The target is a periplasmic heavy metal sensor from Salinimicrobium catena, and the sequence shown may be just one domain of it. The binder is a nanobody, numbered sequentially along its chain.

Target: MKPTKKLKLIFFTLFTLFTGSMAFSQAVGQPEPTRDLEMQVGREVARWEDELSLRAKQAALMERKYIEFALKREEVLKTDIPQETKIKQLVALKLQETRDMRDILTGPQYERYLELLEAEADE

Starting nanobody: QVQLQESGGGLVQAGGSLRLSCAASEHTDRFLAMGWFRQAPGKEREFVAAISWKGGSTYYADSVKGRFTISRDNAKRTQYLQMSSLKPEDTAVYYCAAILLRENRGLGDVVIYWGQGTQVTVSS

Predicted starting complex, target first:
């Protein structure tokens, strides 16, 4: 099925682009998330917790990653750059966020996560 | 679930032309853009072209600018990639993509629908 194969191939692309940005963002003081952002991430993770039967530690780790990427996406969206560049950067961030869940989820949970991500576009 | 179905791939001689089509199972106001990516064996998937949902602005990778044209037909829920002056370097699996900004959850997130891919092979 195409989702697993496509996602594996895309992971290599993101790894190259990601290296410099991640180290800088984590080390220097990514801005504090707003209360609204934390609440929105919490709701998103609660849905994943229900869908994937996450343990509490997994949910906490996923929440931290989702906050990190939400802040990165906000920065891209507010930057005055061409829409093509914005689309490319948002796609790259989504793919990296998805890859990072592999370090948090079990193999079966991750396969289900990938299936549900593709289905989410129906909401 | 939005499903994307590509067609129009195949074998073509260098200098030739090919038109890829991508039909969507439904429309949604949440589309930010539709577009095409491609992946050659052993290489990273790369952006080819996109058409924004609002306003119909088109965007192209430098490697295809002037040779490829993206368009859409809303009545048929179909986008097209017209490829001209094809080179062996254009050989790849071409993937249709629909890119949505997910505003309902307030995370600035995108959701990407992918097609299954269609092979384009350009012989010298």

The site is almost entirely helical, mixing nonpolar residues such as V41, L77, I87, L90 and V91 with charged ones such as E44, R73, K94 and E120. Every structure and outcome here is computed, not measured. Each design is compared with the template, the best design so far.

## Design 1: R30K

R30K is predicted to be neutral. In CDR1, R30 hydrogen-bonds to the backbone of target A121, whereas lysine finds no lasting partner and the pose shifts. That bond appears dispensable, and the template stays.

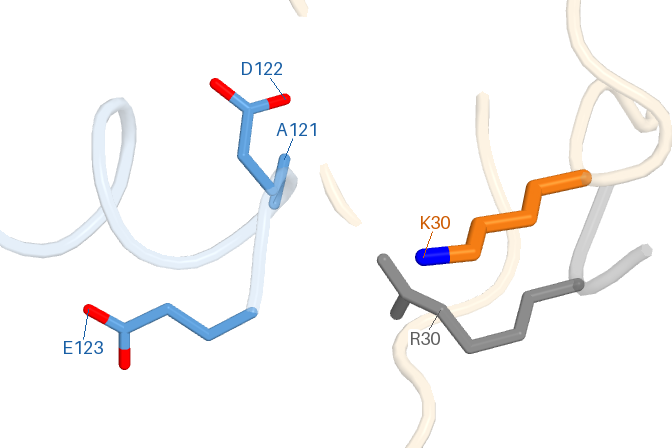
R30K near target A121, D122 and E123, with the old side chain gray, the new one orange and target residues blue. In every panel, a dashed line is a polar contact in that particular model; the description keeps to bonds found in a majority of the models.

## Design 2: R102T and I112V

This pair of CDR3 swaps gives a poorer predicted binder. Binder R102 forms salt bridges with target E44 and E120, while I112 only grazes target V91. Threonine cannot supply that charge, a plausible cost, but the variant has no reliable placement and the swaps cannot be separated.

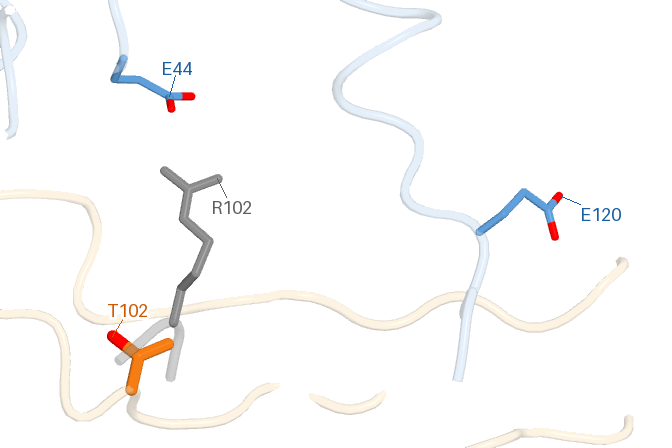
R102T beside target E44 and E120.

## Design 3: G106Q and V110E

Together, G106Q and V110E come out behind in the prediction. In CDR3, G106 brushes target Q40, and V110 rests against target L90 and K94. A carboxylate beside leucine may be unfavorable, though the new pose is too uncertain to show this.

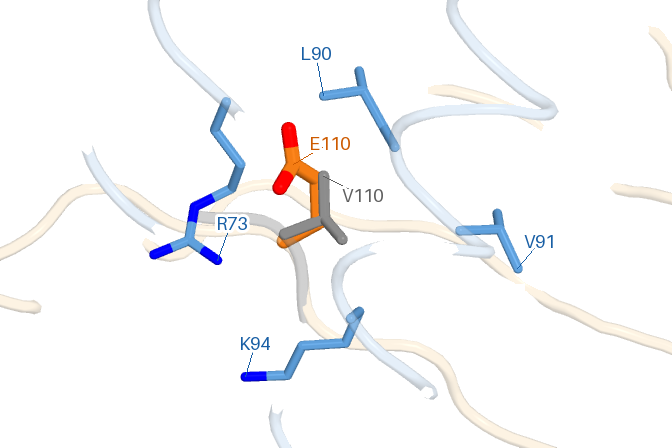
V110E among target R73, L90, V91 and K94.

## Design 4: L101F and D109E

These CDR3 swaps are predicted to be deleterious. L101 has no stable contact, but D109 forms salt bridges with target R73 and K94. Glutamate keeps the charge with a longer reach, and phenylalanine adds bulk. Without a dependable pose, the cause remains open.

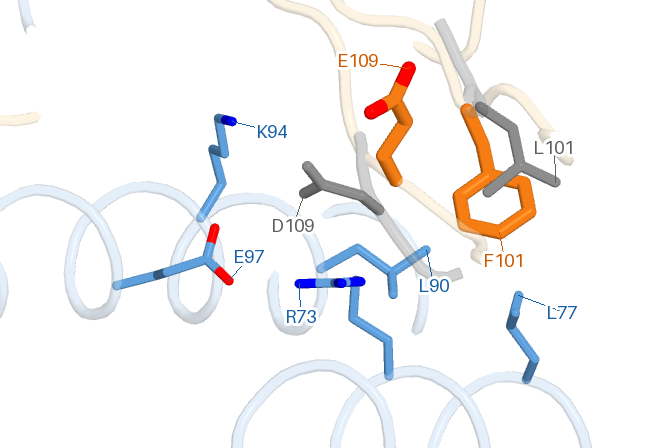
D109E and L101F near target R73, L77 and K94.

## Design 5: R30D and G106V

The prediction puts R30D with G106V level with the template. Aspartate gives up the bond to target A121, while valine lies against target Q40, V41 and E44. The pose shifts, and binder Y113 loses its hydrogen bond to target D122. Gains and losses may cancel, and neither swap is kept.

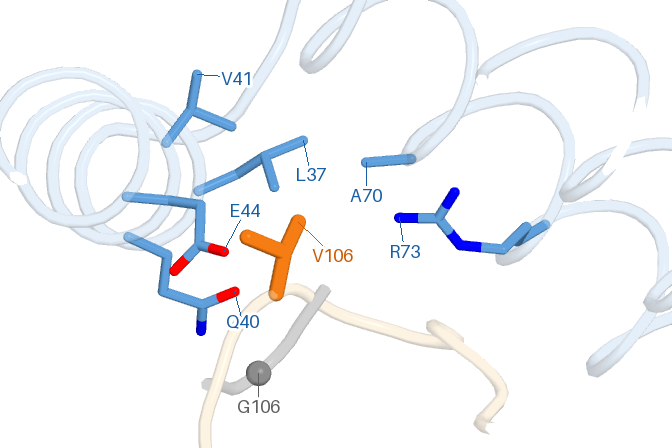
G106V beside target Q40, V41 and E44.

## Design 6: Y59F

Y59F is predicted to be beneficial and enters the template. In CDR2, tyrosine leans on target E84, and phenylalanine extends that contact to I87 and K88. Binder A33 and F37 also gain contact with target I87 and V91, respectively. Removing the hydroxyl may let this face settle closer to the nonpolar surface.

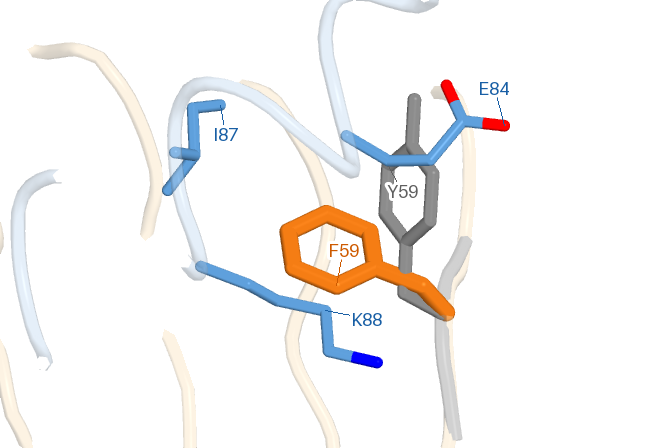
Y59F with target E84, I87 and K88, the old binder overlaid on the new pose.

## Design 7: L32Y, F59A and V110L

The triple swap is a better predicted binder and becomes the template. L32 meets target I87, whereas Y32 also covers L90 and Q83 and hydrogen-bonds to Q83. L110 keeps valine's contacts, adds target V91 and makes a backbone hydrogen bond to K94. A59 retains phenylalanine's partners, so a ring seems unnecessary there. Broader nonpolar coverage may explain the gain, though no single swap can be credited.

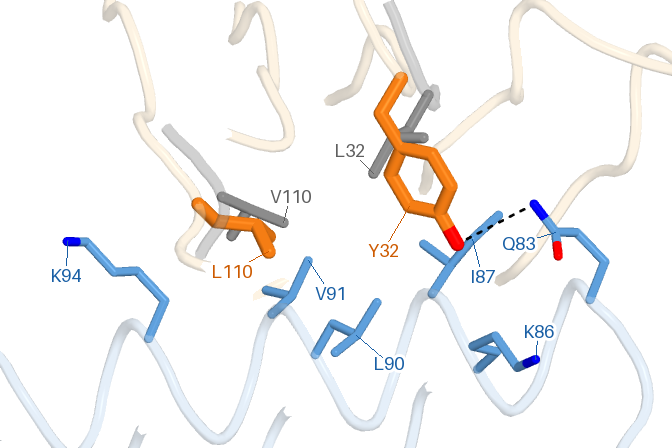
V110L and L32Y with target Q83, I87, L90, V91 and K94.

## Design 8: A59G, R105Q and Y113F

This combination falls far behind in the prediction. Glycine loses alanine's contacts with target I87 and K88. Glutamine abandons the salt bridges from R105 to target E44 and E120, and F113 touches target A121 but lacks tyrosine's hydrogen bond to the D122 backbone. Any of these losses could contribute.

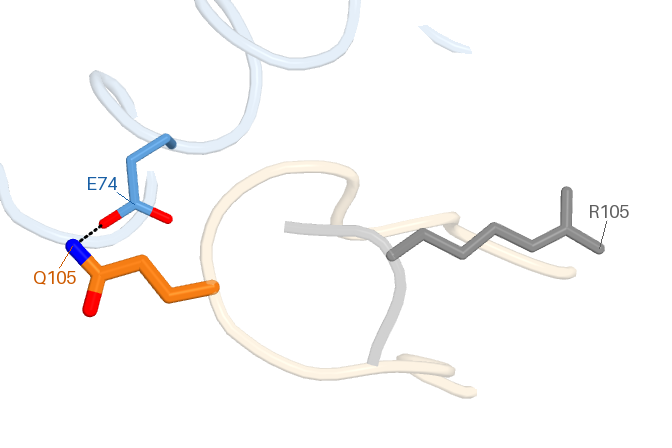
R105Q with target E74, the old binder overlaid on the new pose.

## Design 9: W53K and I99L

With W53K and I99L, the nanobody comes out ahead in the prediction, and both are kept. Neither residue at CDR2 position 53 holds a contact, and both at CDR3 position 99 merely skim target V91. Binder L107 gains target V41 while Y32 and A59 lose some packing, so the contacts do not explain the result.

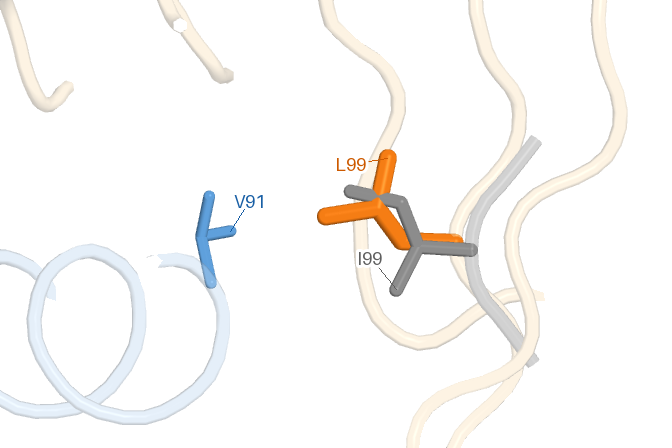
I99L near target V91.

## Design 10: Y32I

Y32I makes a much poorer predicted binder. Tyrosine lies across target I87 and L90, but isoleucine only brushes Q83. Although hydrophobic, the shorter, β-branched side chain apparently cannot reach the same patch.

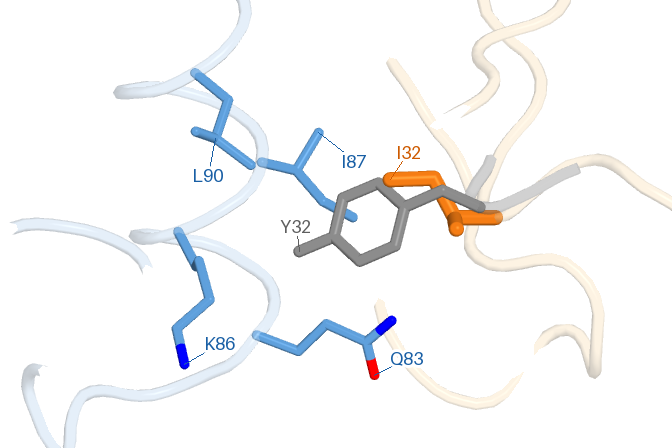
Y32I near target Q83, K86, I87 and L90.

## Design 11: R105N

R105N is neutral in the prediction and is not adopted. Arginine pairs with target E44 but also sits near the positive R47, while asparagine just grazes Q40. Binder D109 also loses its salt bridge to target K94 and its proximity to the negative E97. Attraction and repulsion may roughly balance, and the loss of R105 alone probably does not explain design 8.

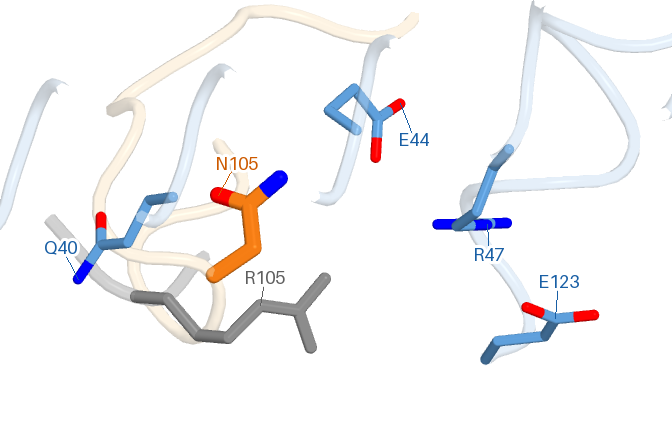
R105N near target Q40, E44 and R47.

## Design 12: T58P and L107I

These swaps leave predicted binding about the same, so the template stands. Position 58 hardly contacts target E84 with either residue. I107 keeps leucine's contacts with target Q40, V41 and E44 and adds L37, but loses the backbone hydrogen bond to R73. Either aliphatic shape seems acceptable here.

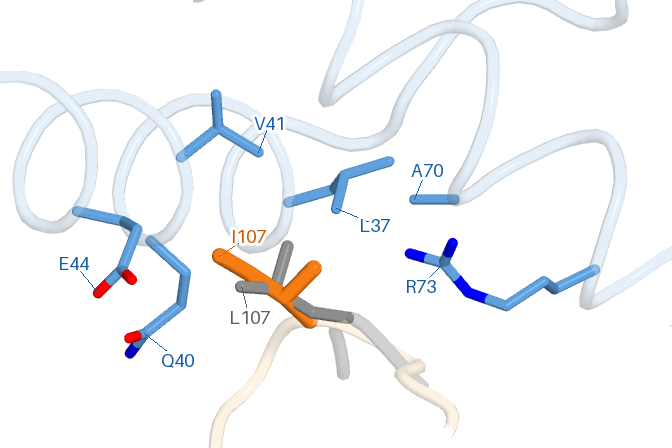
L107I among target L37, Q40, V41, E44 and R73.

## Design 13: A50G, D109N and L110F

This set is predicted to be strongly deleterious. Position 50 remains marginal, while uncharged N109 loses the salt bridge to target K94. F110 keeps target L90 but trades V91 and K94 for R73. The pose shifts, and framework E44 loses its salt bridge to target R102. The ring may fit poorly, but its effect is not isolated.

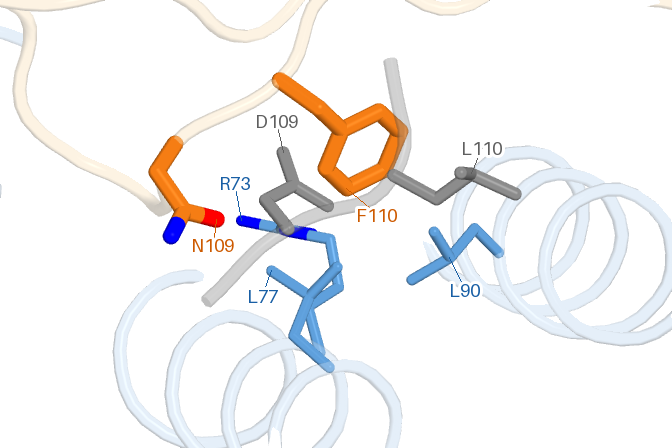
L110F and D109N with target R73, L77 and L90, the old binder overlaid on the new pose.

## Design 14: L110I

L110I comes out far behind in the prediction. Isoleucine retains target L90 and K94, including the backbone hydrogen bond, but exchanges V91 for R73. Since the residues are isomers, shape probably matters: leucine branches farther from the backbone and reaches V91, which valine and phenylalanine also miss.

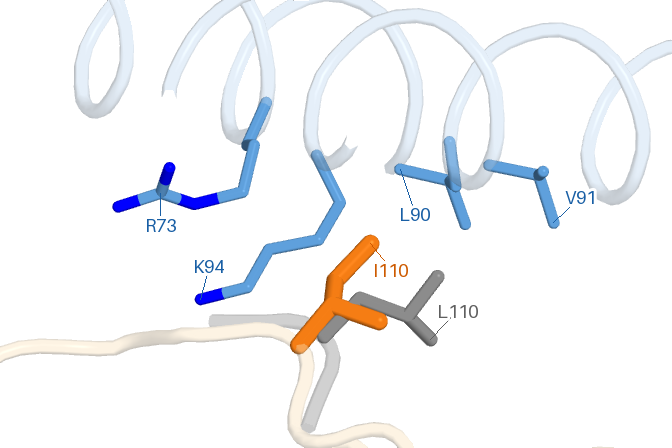
L110I among target R73, L90, V91 and K94.

## Design 15: L101F

On its own, L101F yields a poorer predicted binder. Both side chains sit against target L77, so the ring gains no new partner. Its bulk may strain the CDR3 loop, but the contacts offer no clear explanation.

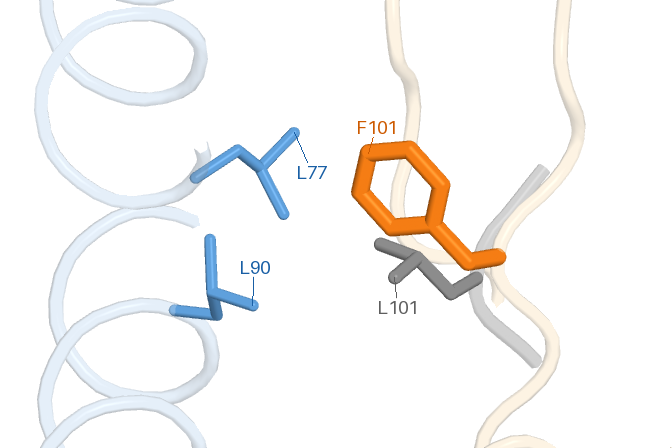
L101F beside target L77 and L90.

## Design 16: G108L

The prediction finds G108L beneficial, and it joins the template. Leucine preserves glycine's backbone hydrogen bond to target R73 and adds a side chain against L77. Binder R105 also regains its salt bridge to target E120. Covering more of the nonpolar L77 is a likely source of the gain.

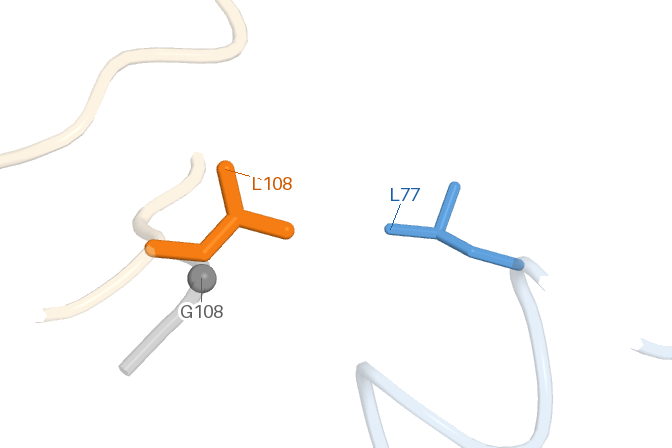
G108L beside target L77.

## Design 17: S57N, L99R and L101D

These swaps produce a far poorer predicted binder. In the template, S57 contacts target Q83, L99 skims V91 and L101 rests on L77. Placing charges beside those nonpolar residues could be costly, but the variant cannot be positioned reliably enough to tell.

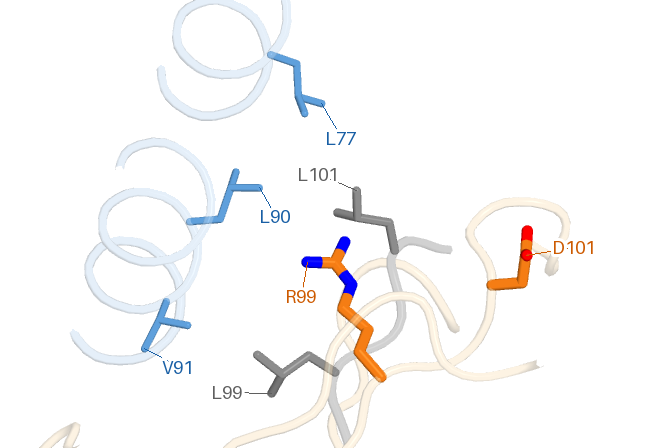
L99R and L101D near target L77, L90 and V91, the variant overlaid on the earlier design's pose.

## What the target favors

Design 16 is the best overall, a far better predicted binder than the start, with a confidently modelled interface. It carries L32Y, W53K, Y59A, I99L, G108L and V110L.

Final nanobody: QVQLQESGGGLVQAGGSLRLSCAASEHTDRFYAMGWFRQAPGKEREFVAAISKKGGSTAYADSVKGRFTISRDNAKRTQYLQMSSLKPEDTAVYYCAALLLRENRGLLDLVIYWGQGTQVTVSS

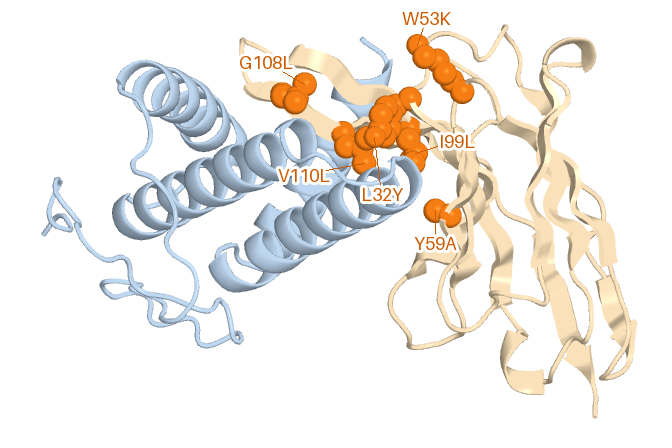
The final complex, with the target pale blue, the binder pale orange and side chains that differ from the start as orange spheres.

The predictions favor well-fitted coverage of the target's nonpolar helical surface. The clearest preferences are tyrosine at binder position 32, spanning target I87 and L90, and leucine at 110, meeting L90, V91 and K94. Leucines at 101 and 108 suit target L77, framework F37 and F47 cover V91, and alanine suffices at 59.

Polar contacts surround this patch: binder D109 with target K94, binder E44 with target R102, binder D62 with target K88, and binder R102 and Y113 with the backbone of target E120 and A121. None is tested by a single swap at its own position. Binder positions 30, 105 and 107 appear more tolerant.

The predictions argue against isoleucine at 32 or 110 and phenylalanine at 101. Less certainly, because the evidence comes from combined swaps, they disfavor charges at 99, 101 or 110 and replacing binder R102 or D109.